# Designing a minibinder against tubulin-specific chaperone A

The target is tubulin-specific chaperone A from the fungal family Ustilaginaceae, or possibly one domain of it. Its binding site is largely helical, with hydrophobic side chains set among charged and polar ones.

Target sequence: MSAELASIKRQLTIKTGEESSYLVEAKQQETRIAQFIDAGRDEYDVKQQRSVLADTLKMIPDCRKRLQLATDELLNYVQGLQDSPQVNESSELVAAKQLLTETQAQLDSPLPVV

Starting minibinder, 89 residues: SEEELKREIIELFEKVQEGAERFDEKYAPLLGDGDDFNFFSYSREDLEDMDIDELVWSLLMFLHRFRKEKFQVAIAVRRIAREKRKKSQ

Initially, the binder's second helix and nearby loops meet target Arg10 and Ile14, while its third helix runs from target Met59 and Tyr22 toward Phe36 and Asp45. All structures and outcomes here are computational predictions for the interface, not measurements. Each design modifies the parent sequence, meaning the best so far, and because substitutions arrive together, explanations for an outcome are inferences.

## Design 1

With N38I + D46L + M50R, the modelled interface improves. Binder Asp46 and Met50 previously rested against target Ile14, whereas none of the new side chains holds a steady contact. Elsewhere, binder Glu54 gains a salt bridge to target Arg66, and binder Trp57 a hydrogen bond to target Glu18, so the benefit may be indirect. This becomes the parent sequence.

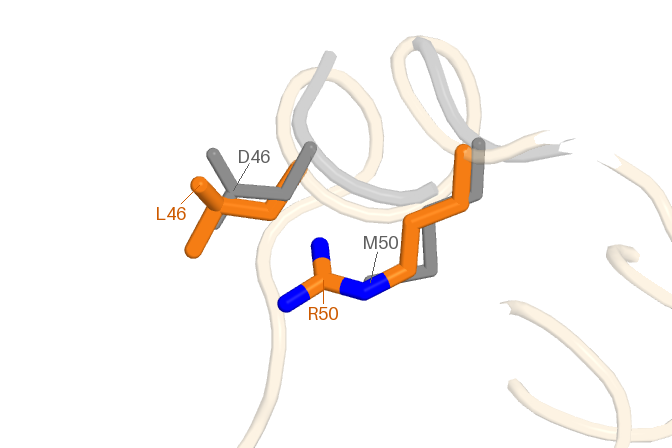
D46L and M50R, with the old binder overlaid on the new pose: old side chains are gray and new ones orange, while target residues, otherwise blue, are too distant to appear. These views use one predicted model apiece and draw its polar contacts as dashes; the discussion ignores those that don't recur across predictions.

## Design 2

D53F + M61F + F71I + I75L ranks far worse. In the parent sequence, Met61 lies against target Glu18 and Met59, Phe71 against target Val52, and Ile75 against target Phe36. Their replacements remain hydrophobic, which suggests that shape matters, but the variant cannot be placed reliably enough to tell.

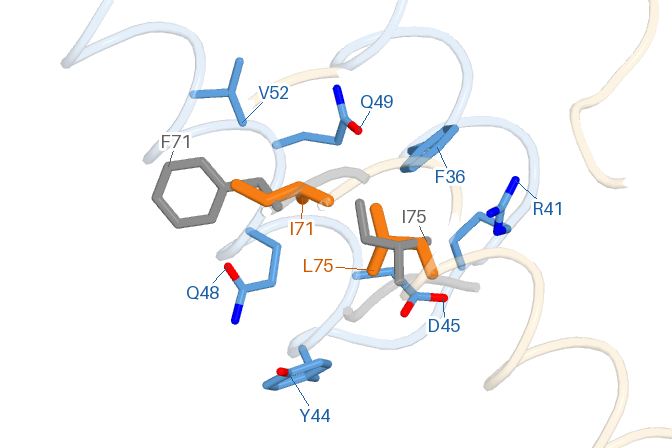
I75L and F71I beside target Phe36, Gln48 and Val52.

## Design 3

W57K + K68I + I75K comes out far behind in the prediction, with no dependable binding geometry. Lysines replace side chains that covered target Met59 and Phe36, while binder position 68 gives up the charge that paired with target Glu25. Putting charges against nonpolar surface is probably costly.

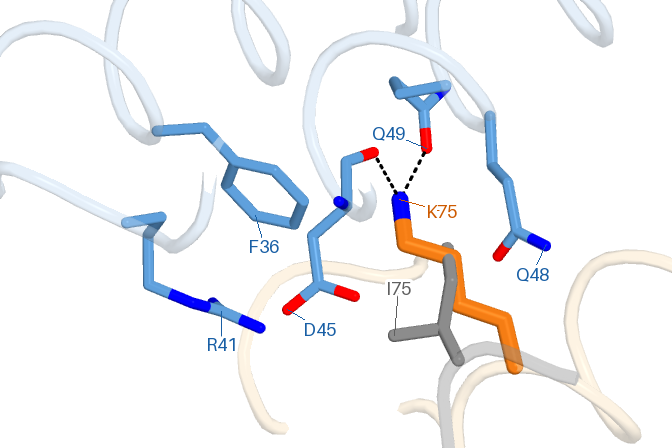
I75K near target Phe36, Arg41 and Asp45.

## Design 4

E54Q + F71L + R78I is predicted to be very damaging. Binder Glu54 formed salt bridges with target Lys15 and Arg66, and binder Arg78 with target Asp42 and Asp45. Neutral replacements may loosen both ends of the helix, although the new placement is too uncertain to interpret.

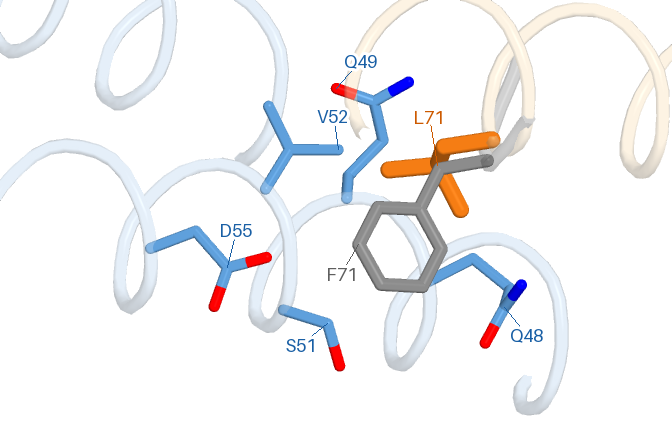
F71L overlaid on the earlier pose, near target Gln48, Ser51 and Val52.

## Design 5

The modelled interaction gets much weaker with D53S + L60P + K68R, and no trustworthy arrangement emerges. Arginine preserves the charge facing target Glu25, and binder Leu60 only grazed target Met59. Proline, however, lacks the backbone hydrogen that a helix uses for bonding and may distort the third helix.

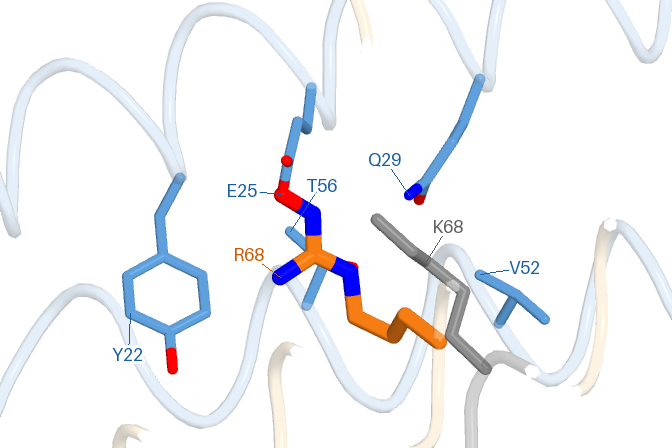
K68R among target Tyr22, Glu25 and Val52.

## Design 6

W57D + H64M + Q72Y + I75T falls far behind in the prediction. Binder Trp57 covered target Met59 and Asp62, where aspartate would offer less surface and a repelling charge. Methionine also cannot reproduce the hydrogen bond from binder His64 to target Thr56. Either could matter, but the new contacts are unresolved.

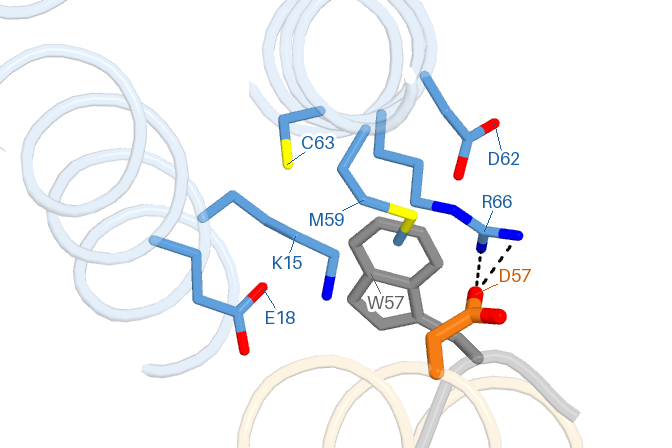
W57D facing target Met59, Asp62 and Arg66.

## Design 7

Under W57S + M61Y + H64R + R67L, the modelled interface deteriorates sharply. Serine removes the large ring at binder position 57, and leucine removes the charge pairing binder Arg67 with target Asp55. Without a reliable complex, these remain only plausible causes.

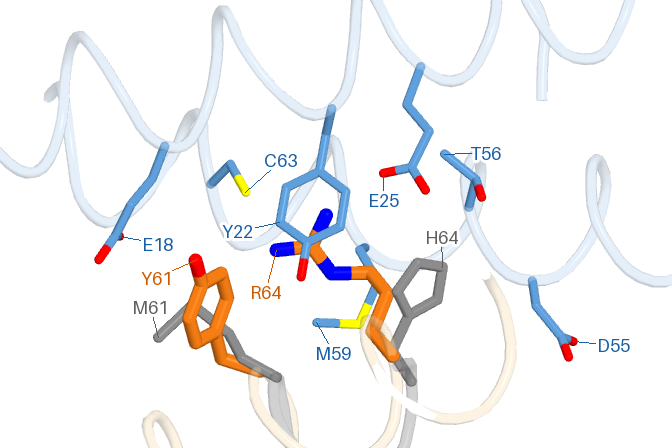
H64R and M61Y overlaid on the earlier pose, near target Tyr22, Asp55 and Met59.

## Design 8

W57Y + A74S + R78K ranks worse. Binder Tyr57 covers the same patch as tryptophan, but hydrogen-bonds to the target backbone instead of Glu18. Binder Lys78 keeps the salt bridge to target Asp45 while losing Asp42 and Tyr44, perhaps because lysine lacks arginine's broad, flat tip. Binder Ser74 has no lasting partner.

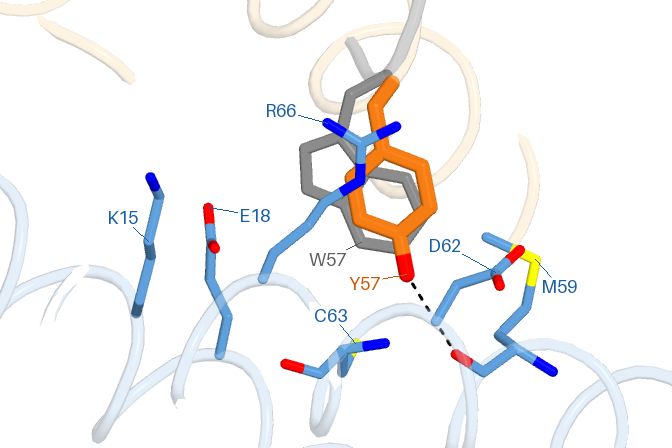
W57Y with target Glu18, Met59, Cys63 and Arg66.

## Design 9

D35F + L46D + R65M + R79E comes out ahead in the prediction. Binder Met65 settles against target Ser21, Tyr22 and Glu25, where arginine had no stable contact, and the restored Asp46 pairs with target Arg10. Binder Phe35 trades a salt bridge with target Arg32 for packing, while Glu79 removes a positive charge beside target Arg41. Added packing and better charge matching may both contribute, and all four substitutions are carried forward.

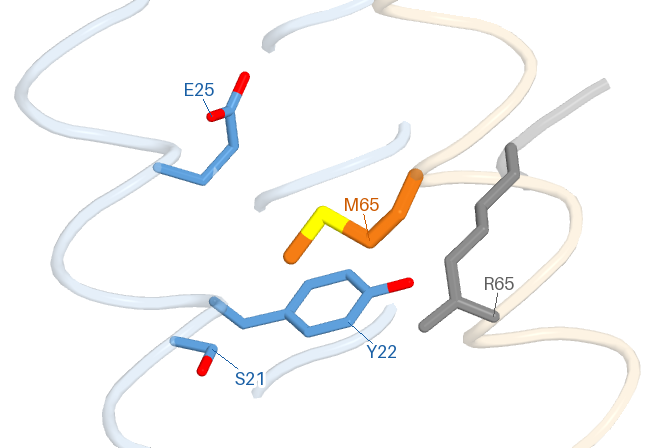
R65M beside target Ser21, Tyr22 and Glu25.

## Design 10

The modelled interaction gets stronger with D36A + R50M + W57F. The binder's restored Met50 gives up a salt bridge to target Glu18, but touches Ile14 and removes a like charge near Lys15. Binder Phe57 keeps tryptophan's contacts with target Met59, Asp62, Cys63 and Arg66, suggesting that a smaller ring suffices. Binder Ala36 makes no steady contact. This is the new parent sequence.

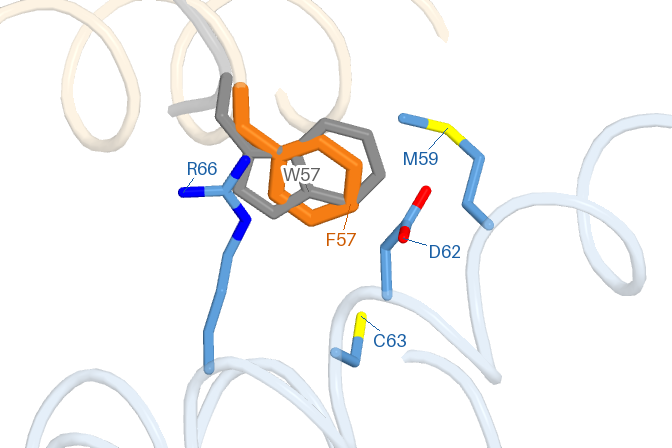
W57F against target Met59, Asp62, Cys63 and Arg66.

## Design 11

L60Y + R67L + R78L + E79K is predicted to be damaging. Binder positions 67, 78 and 79 lose their salt bridges to target Asp55, Asp45 and Arg41, respectively, and the binder shifts. Its Tyr60 now leans on target Met59, apparently too little compensation.

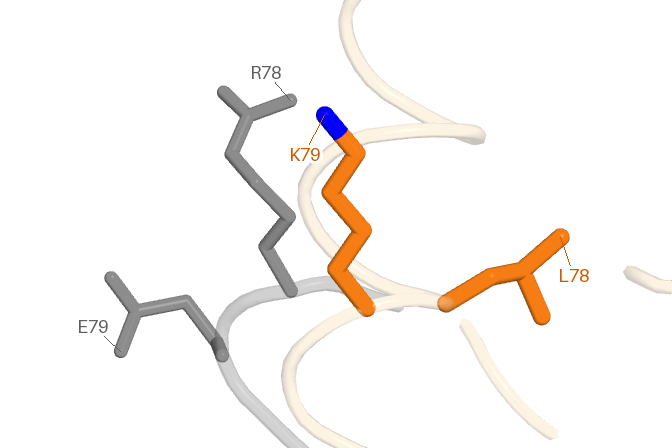
E79K and R78L, with the old binder overlaid on the new pose and no target residue near enough to draw.

## Design 12

With F57A + F71I + E79S + R82S, the modelled interface deteriorates. Binder Ala57 retains only target Arg66 from the patch the ring covered, and Ser79 loses the salt bridge to target Arg41. Binder Ile71 touches target Val52 instead of Gln48 and Gln49. Reduced coverage and lost charge pairing are likely contributors.

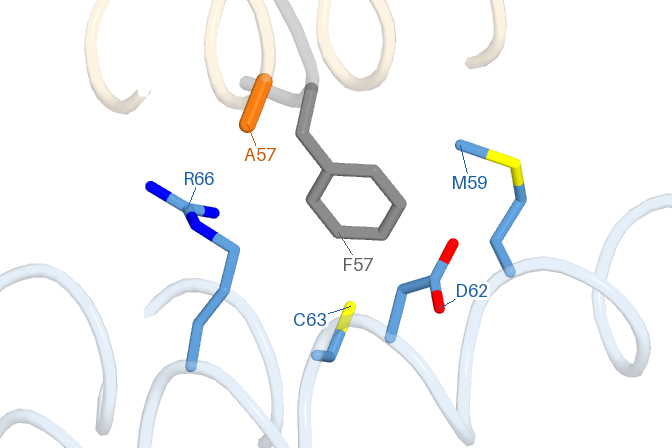
F57A opposite target Met59, Asp62, Cys63 and Arg66.

## Design 13

S41E + Y42K + D53Q + E79W ranks far worse. Binder Lys42 forms a salt bridge with target Glu18 but loses tyrosine's packing against Ile14, and binder position 41 loses its backbone hydrogen bond with target Arg10. Binder Trp79 touches target Arg41 without matching its charge. A new salt bridge does not necessarily repay what it displaces.

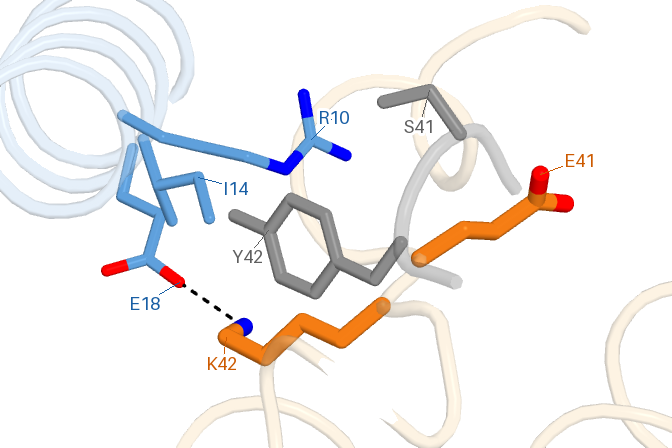
Y42K and S41E near target Arg10, Ile14 and Glu18.

## Design 14

S41K + D46Q + F57L + M61F makes the modelled interaction much weaker. Binder positions 41 and 46 both let go of target Arg10. Binder Leu57 reaches only target Arg66, while Phe61 keeps target Met59 and Cys63 but leaves Glu18. The penalty may therefore come from both regions.

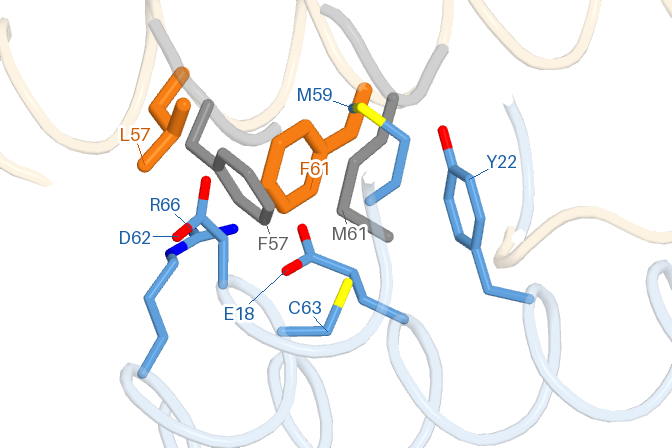
M61F and F57L around target Tyr22, Met59, Cys63 and Arg66.

## Design 15

I38Y + K68N + I75Y comes out behind in the prediction. Binder Asn68 exchanges the salt bridge with target Glu25 for a hydrogen bond to Thr56. Binder Tyr75 leaves target Phe36 for Asp45 and Gln48, and binder Tyr38 moves from target Gly17 and Glu18 to Ser21 and Val24. The new partners seem less favorable overall.

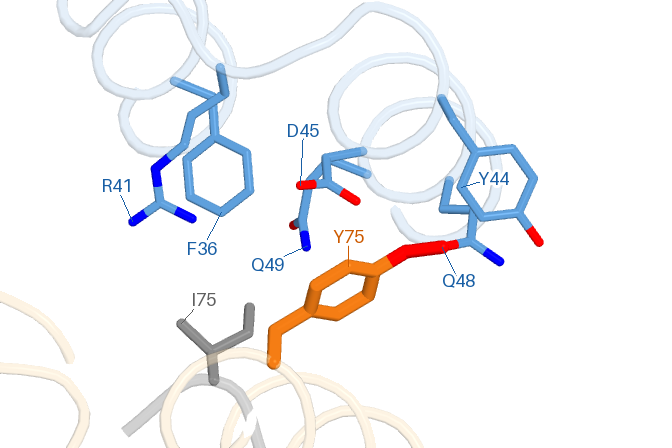
I75Y among target Phe36, Asp45 and Gln48.

## Design 16

Y42F + M65Y + R78I + E79L is predicted to be severely damaging, and the binder's placement becomes uncertain. Phenylalanine lacks the hydroxyl that binder Tyr42 can offer target Glu18, and positions 78 and 79 lose the charges matching target Asp45 and Arg41. These losses cannot be separated from the added bulk at binder position 65.

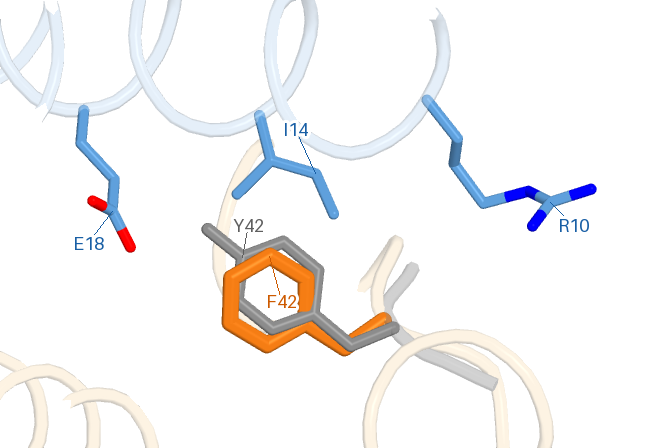
Y42F beside target Arg10, Ile14 and Glu18.

## Design 17

D46Y + H64Q + Q72E ranks far worse. Binder Tyr46 loses the salt bridge to target Arg10 but hydrogen-bonds to Lys15 and Glu18. Binder Gln64 preserves the hydrogen bond to target Thr56, and Glu72 forms a salt bridge with target Arg32. These contacts do not explain so large a decline.

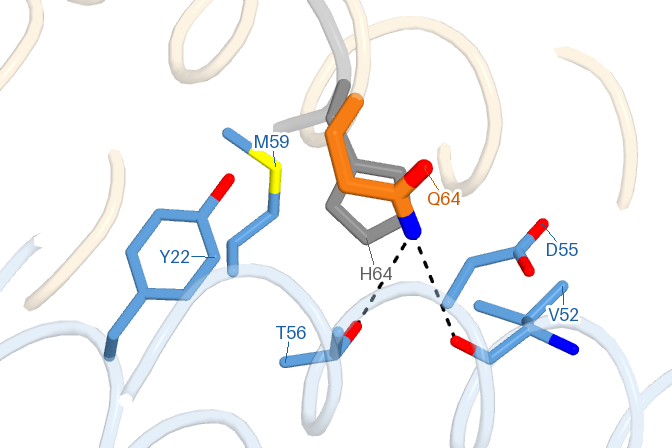
H64Q among target Tyr22, Val52, Asp55 and Thr56.

## What this target wants from a binder

Design 10 is the overall best, ranking far better than the start with a confidently predicted interface. It carries D35F + D36A + N38I + W57F + R65M + R79E, positions 46 and 50 having returned to their original residues.

Final sequence: SEEELKREIIELFEKVQEGAERFDEKYAPLLGDGFAFIFFSYSREDLEDMDIDELVFSLLMFLHMFRKEKFQVAIAVREIAREKRKKSQ

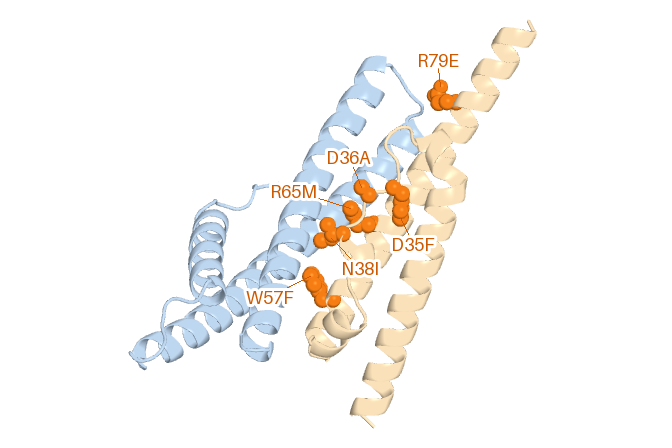
The whole final complex, with the target pale blue, the binder pale orange and side chains that differ from the start as orange spheres.

The predictions favor a nonpolar face on the binder's third helix: an aromatic Phe57 and flexible Met61 over target Met59 and Cys63, Met65 beside target Tyr22, Phe71 along target Gln48, and Ile75 against target Phe36. Nearby, binder His64 supplies a hydrogen bond to target Thr56. Outside that helix, binder Tyr42 and Met50 cover target Ile14, with the tyrosine also bonding to target Glu18.

Around this packing, they favor complementary charges: acidic binder residues at 46, 54 and 79 for target Arg10, Lys15 and Arg41, and basic ones at 67, 68 and 78 for target Asp55, Glu25 and Asp45.

Although no substitution is tested alone, the predictions disfavor designs that put small or charged residues at binder position 57, aromatic rings at 61 or proline within the third helix, and those that strip away the surrounding salt bridges.